Client: Which surface of the target does this nanobody cover?

Consultant: A helix, the adjoining strand and nearby loops of a Lactobacillus HicA family toxin, from a type II toxin-antitoxin system. The structures and binding effects are all computed, not measured, and may be mistaken.

Client: The target is: MPMVQYIALDLVKRLKSLGFVEVNIVGDHHIYKNMVNGKRVSVPYCKRKDTLPVGTAHQILRIIKECEKE

The starting binder is: QVQLVESGGGLVQPGGSLRLSCVASGFTYDPDYIYSMGWFRQAPGKEREGLSRIGLDDYGTTSYSDSVKGRFTISRDNAKNTVYLQMNSLKPEDTAVYYCARFDTSGYTDKAIFYWGQGTQVTVSS

Structure prediction before any mutation:
């Protein structure tokens, strides 16, 4: 089974296309807020091309998919 | 110079409809940026709240806040550089100043630029 890699930059670009903007950084956690619905997402990276843990990526993707259905 | 100009506000009875327009001018295109436009409102004594947005790319993805979902519809006319907010089933609690906004966010950095219109008053009253 092929391993899926989730790169922070790719998820961040999808968040931005849905109206999220970065509002804070705590350590390596970049906090994105959707300016319309107020939803918040934490994306952990030091560099934008860092790979995300699969579980973290799936939590972020769940929010993305929910916003895309609107 | 960069401008967002709202129009279409006014007085309407509960249950009524209004259509807001926002004309954007003076913006330049940068392929490293992700562009969207949207609508916010602010009632007296309350913080400004987001209502809806639409992406300006070919996909035109839309978003709505829970407070307006199903009643308000955002759309755009690219030829006129205009976005619209169709507001149906209006309630007294929708009374507010409505603002057009534009979000220019870098796809590669944390840079974001927000532009705001002057606002247009919407009053829903018997």
């Amino acid at each position: 089974m092929p391993m899926v890699q989730y790169i922070a930059l790719d998820l961040v670009k999808r968040l931005k296309s849905l109206g999220f903007v970065e509002v804070n950084i705590v350590g390596d956690h970049h906090i994105y807020k959707n300016m319309v619905n107020g939803k918040r997402v934490s994306v952990p990276y030091c560099k934008r091309k860092d790979t995300l843990p699969v579980g973290t990526a799936h939590q972020i993707l769940r929010i993305i998919k929910e916003c895309e259905k609107e | 110079q960069v401008q967002l100009v709202e129009s279409g506000g006014g007085l309407v009875q509960p249950g009524g409809s209004l259509r807001l327009s926002c004309v954007a001018s003076g913006f330049t295109y940068d392929p490293d940026y992700i562009y969207s436009m949207g609508w916010f409102r602010q009632a007296p004594g309350k913080e400004r709240e987001g209502l809806s947005r639409i992406g300006l790319d070919d996909y035109g993805t839309t978003s709505y806040s829970d407070s307006v979902k199903g009643r308000f519809t955002i759309s755009r006319d690219n030829a006129k550089n205009t976005v619209y907010l169709q507001m149906n089933s209006l309630k007294p609690e929708d009374t507010a100043v409505y603002y057009c906004a534009r979000f220019d966010t870098s796809g590669y950095t944390d840079k974001a630029i927000f532009y705001w219109g002057q606002g247009t008053q919407v009053t829903v009253s018997s």

Numbering runs sequentially along each chain, not by an antibody scheme. Does R53G with G107Y render the binder less effective?

Consultant: Yes, far less effective, by prediction. The binder's Arg53, in CDR2, hydrogen-bonds to the backbone of target Ser17 and Leu18 and rests against Leu18, Gly19 and Val36. Binder Gly107, in CDR3, only grazes the helix. The mutant cannot be placed reliably. Losing arginine may explain that, but neither replacement is isolated.

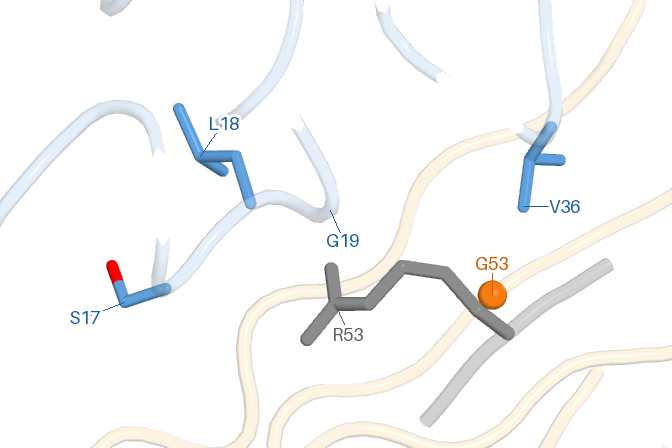
R53G, old side chain in gray and new in orange, with target Ser17, Leu18, Gly19 and Val36 in blue. The close-ups each come from a single predicted structure, whose polar contacts are dashed; the discussion ignores those that don't recur across predictions.

Client: Would the Y108H mutant outcompete the starting design?

Consultant: Plausibly not; the predictions look evenly matched. Histidine gives up this CDR3 tyrosine's hydrogen bond and packing with target Lys13 but keeps the backbone bond to Arg48, so those side-chain contacts seem dispensable.

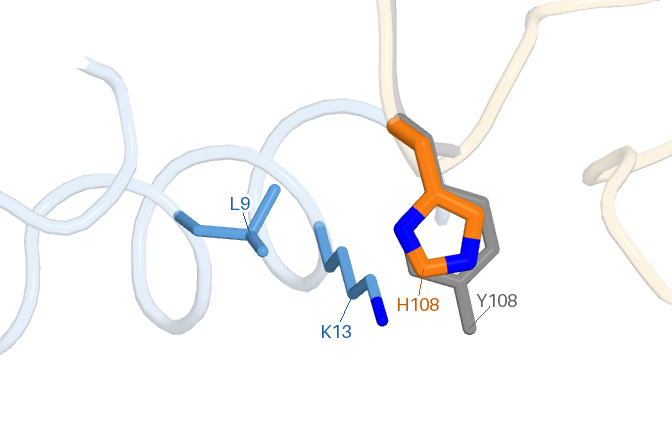
Y108H beside target Leu9 and Lys13.

Client: Is binding better after D110G, or not?

Consultant: Not better; about unchanged in the model. Glycine removes a CDR3 negative charge close to the target's like-charged Glu22. Binder Ser63 and Phe103 gain packing while Tyr108 loses some, so the effects may cancel.

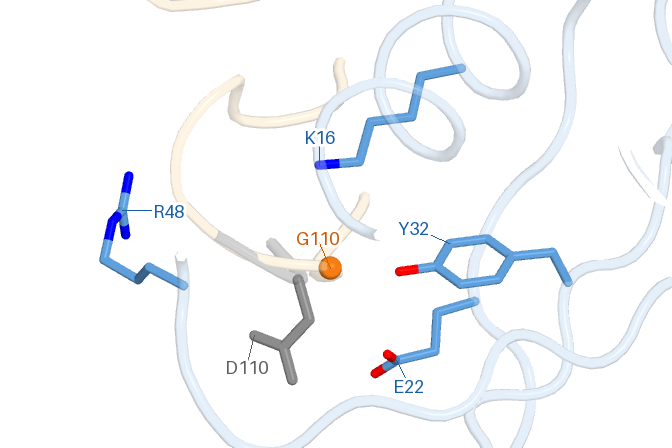
D110G with target Lys16, Glu22, Tyr32 and Arg48.

Client: How would R53Y change engagement with the target?

Consultant: It weakens predicted engagement, and no dependable bound structure emerges. Tyrosine presumably cannot reproduce the hydrogen bonds that long, flexible arginine offers the target's backbone.

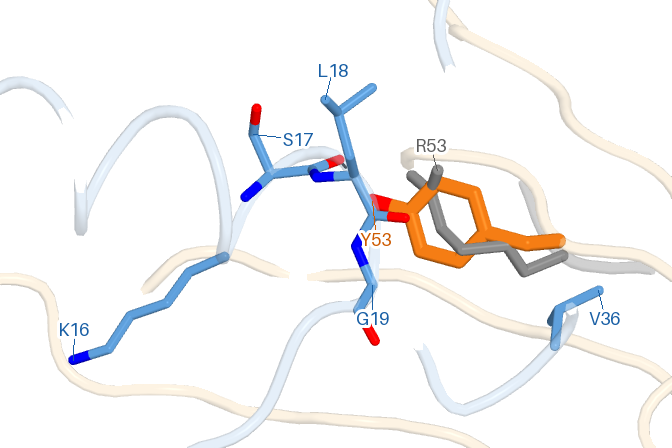
R53Y with target Lys16 through Gly19 and Val36.

Client: Is binding worse or better with D110Y and F114V?

Consultant: Far worse, as computed. In CDR3, Phe114 lies against target Val21 and Met35. Valine may be too short to reach them, or tyrosine too bulky beside target Glu22; without a trustworthy structure, both remain guesses.

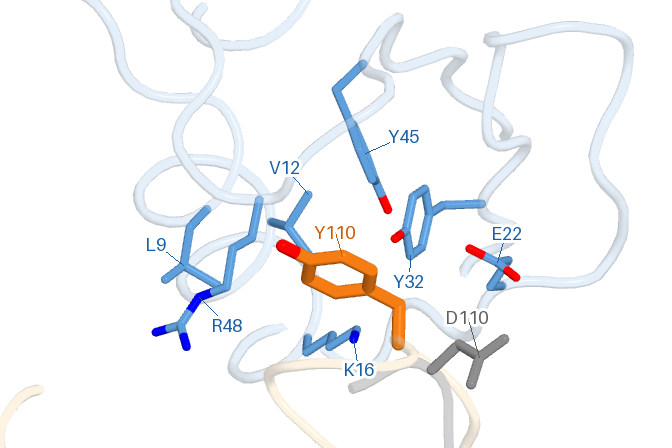
D110Y amid target residues including Lys16, Glu22, Tyr32 and Arg48.

Client: Would dropping G107W from the panel mean missing a better binder?

Consultant: No, it is expected to bind about the same. Glycine skims target Leu9, Lys13 and Lys16, and tryptophan settles against Lys13 with no net benefit. The start remains the best design so far.

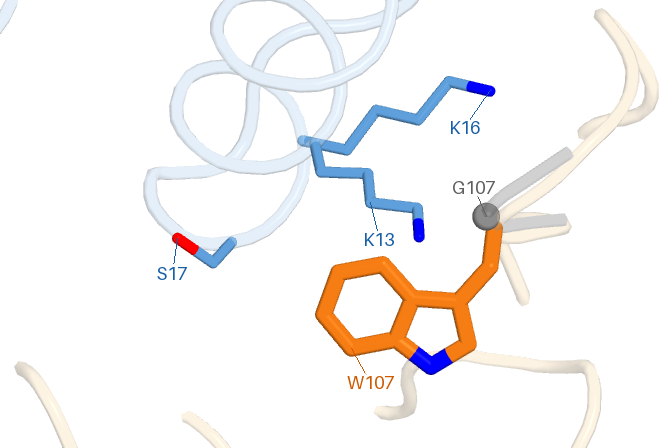
G107W beside target Lys13, Lys16 and Ser17.

Client: Does G107I make the binder less effective?

Consultant: No, it is predicted to be far more effective, and this becomes the best design so far. Isoleucine leans on target Lys13, and its backbone hydrogen-bonds to Lys16. Binder Tyr108 loses its packing against target Lys13, but binder Thr61 and Ser63 gain bonds to the target backbone at Ser17 and Leu18, with Ser63 also meeting Val36. Since tryptophan reaches Lys13 too, the advantage may come from isoleucine's branched shape steadying the loop.

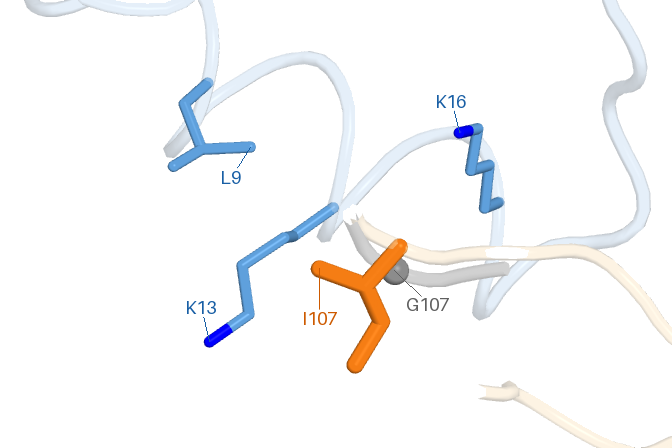
G107I beside target Leu9, Lys13 and Lys16.

Client: With G107I carried forward, would a T109W mutant outcompete that design?

Consultant: No, the model suggests it would lose. Either CDR3 residue bonds to target Lys16 through its backbone. Binder Asp110 gains a hydrogen bond to target Tyr32, but those from binder Thr61 and Ser63 disappear, perhaps because the bulky ring shifts the fit.

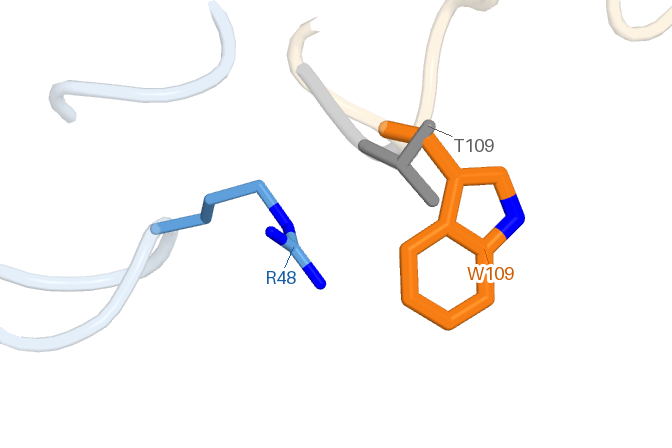
T109W near target Arg48.

Client: Is binding better after A112M with F114I, or not?

Consultant: It's far worse, by prediction. In CDR3, methionine presses on target Val21, which alanine hardly reaches, but isoleucine loses phenylalanine's hold on Val21 and Met35. The missing ring is a plausible cause, though the replacements come together.

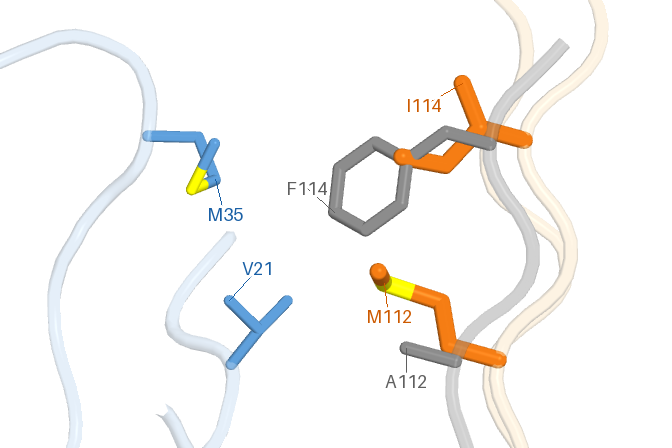
F114I and A112M with target Val21 and Met35.

Client: How would F103L with F114W change engagement?

Consultant: It strengthens modelled engagement, so both join G107I in the best design so far. Beforehand, both CDR3 phenylalanines touch target Met35, and Phe114 also touches Val21. Now binder Leu103 takes Val21 and Trp114 takes Met35. The pair may fit this hydrophobic patch better, even though binder Ser63 loses its bond to target Leu18.

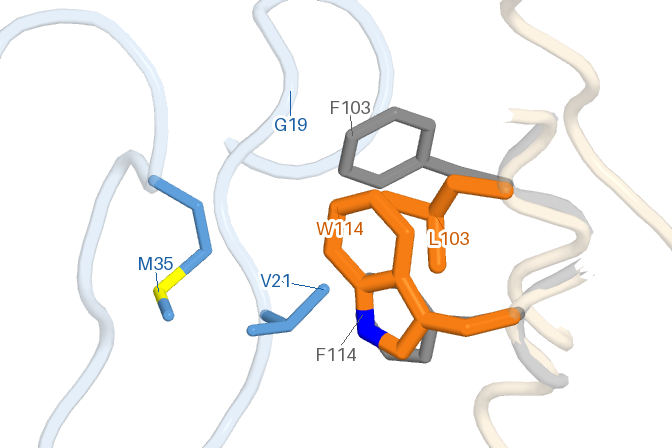
F114W and F103L with target Gly19, Val21 and Met35.

Client: From there, is binding worse or better with R53N?

Consultant: Worse, the prediction says. Asparagine keeps the bond to the backbone of target Leu18 but loses the one to Ser17, along with arginine's packing, probably for lack of reach. Among other shifts, binder Ile107 loses its bond to target Lys16.

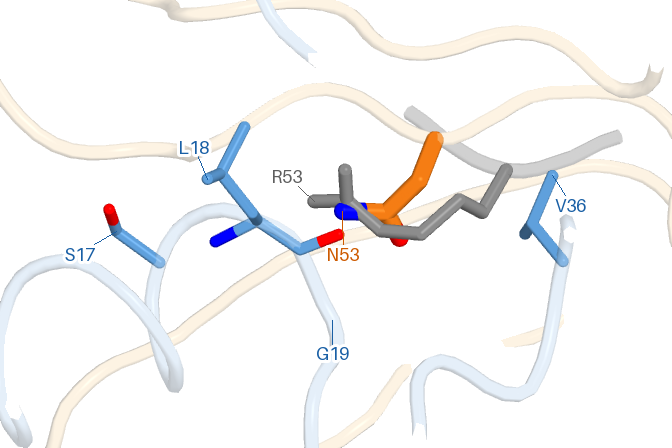
R53N with target Ser17, Leu18, Gly19 and Val36.

Client: If I leave out I34D with R53F, am I missing a better binder?

Consultant: No, computed binding declines sharply, and the bound arrangement is uncertain. Ile34, in CDR1, rests against target Lys16, and aspartate offers less nonpolar surface. Phenylalanine cannot supply arginine's side-chain hydrogen bonds. Either replacement could contribute.

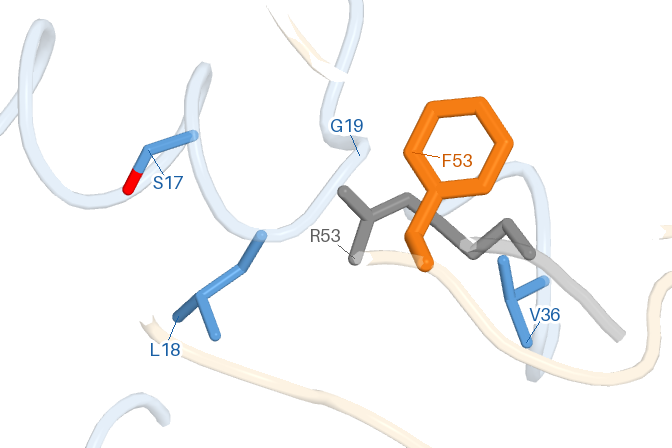
R53F with target Ser17, Leu18, Gly19 and Val36.

Client: Does T62A with T105E render the binder less effective?

Consultant: Yes, much less effective in the model. Alanine removes a CDR2 hydrogen bond to the backbone of target Glu70. In CDR3, glutamate keeps threonine's contact with target Lys16 and adds Val21, while binder Leu103 loses Val21 and Ile107 loses its bond to Lys16. Both loops may be disturbed.

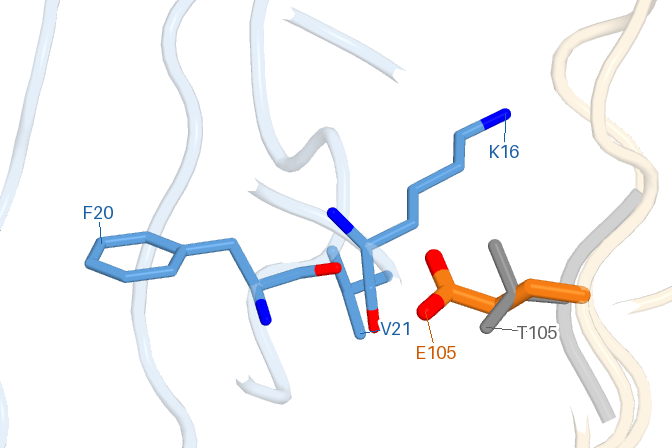
T105E with target Lys16, Phe20 and Val21.

Client: Would the R53S and Y108E mutant outcompete the best design so far?

Consultant: No, it is predicted to lose by a wide margin. Serine merely brushes target Leu18 and Val36, without arginine's hydrogen bonds. Glutamate keeps the backbone bond to target Arg48 but loses the contact tyrosine now has with Leu9. Binder Thr62 and Ile107 lose hydrogen bonds too, suggesting a broader loosening.

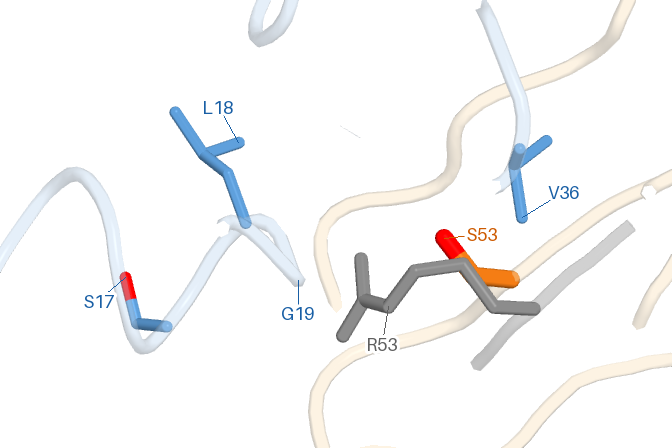
R53S with target Ser17, Leu18, Gly19 and Val36.

Client: Is binding better after T62S, or not?

Consultant: It's worse, as modelled. Serine retains a hydroxyl yet loses the bond to the backbone of target Glu70, and binder Ser63 slips off target Val36. Threonine's methyl group may help aim that hydroxyl.

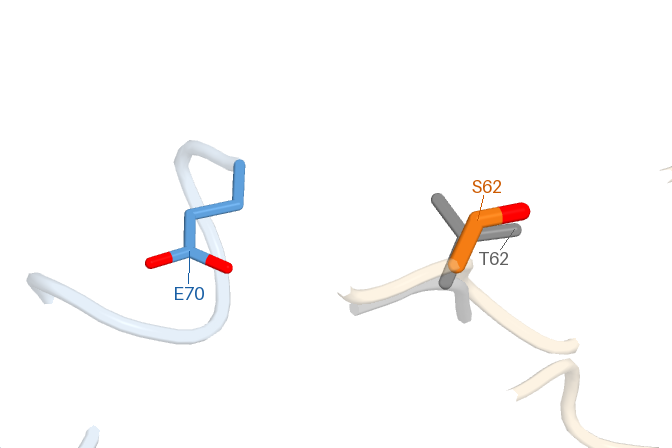
T62S beside target Glu70.

Client: How would D110G change engagement in this background?

Consultant: It greatly weakens predicted engagement, unlike in the starting design. Glycine again removes the like charge near target Glu22, so the contacts don't explain the loss. Extra flexibility might cost more in the altered CDR3.

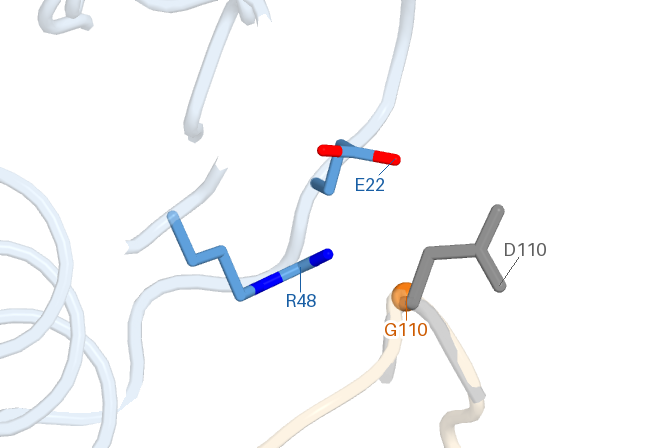
D110G with target Glu22 and Arg48.

Client: Is binding worse or better with S106D and D110G together?

Consultant: Worse than the best design so far, by prediction. In CDR3, aspartate preserves serine's backbone bond to target Lys16, while glycine scarcely meets Glu22. Binder Ser63 also leaves target Val36. The decline is smaller than with D110G alone, so the new charge may partly compensate.

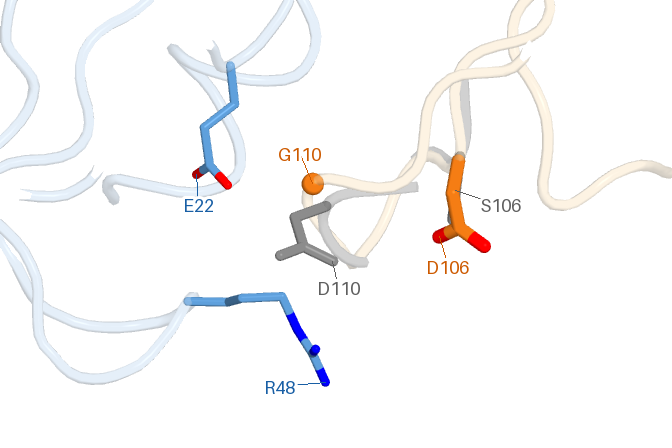
D110G and S106D with target Glu22 and Arg48.

Client: Would skipping S106G mean missing a better binder?

Consultant: No, expected binding is about the same, so serine stays. The bond to target Lys16 uses the binder's backbone, which glycine supplies too.

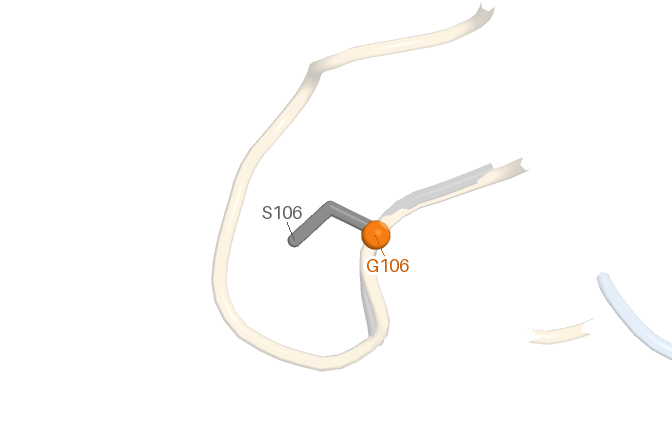
S106G, with no target residue near enough to draw.

Client: Which design ranks best overall?

Consultant: The one carrying F103L, G107I and F114W. It is predicted to bind far better than the start, with moderate confidence in its interface.

Its sequence is: QVQLVESGGGLVQPGGSLRLSCVASGFTYDPDYIYSMGWFRQAPGKEREGLSRIGLDDYGTTSYSDSVKGRFTISRDNAKNTVYLQMNSLKPEDTAVYYCARLDTSIYTDKAIWYWGQGTQVTVSS

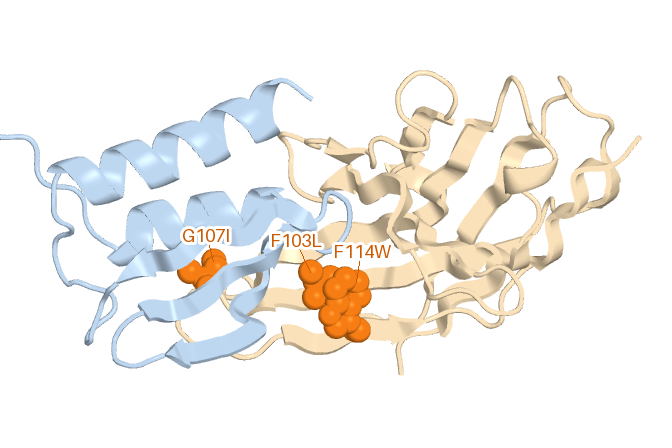
The whole final complex, target in pale blue and binder in pale orange, with side chains that differ from the start as orange spheres.

Client: What does this target want from a binder?

Consultant: The predictions favor isoleucine at binder position 107, against target Lys13, and the Leu103 and Trp114 pair over target Val21 and Met35. In CDR2, they favor Arg53 for its reach to the target backbone at Ser17 and Leu18, and Thr62 for its bond to the backbone of Glu70. Binder positions 106, 107 and 109 hold target Lys16 through their own backbones, as 108 does Arg48; 106 and 108 tolerate some side-chain change.

They argue against shorter or aromatic residues at binder position 53, trimming Thr62, tryptophan at 109 and, from paired replacements only, giving up the aromatic ring at 114. They also favor keeping Asp110 over glycine in the final loop, despite its like-charged neighbor on the target.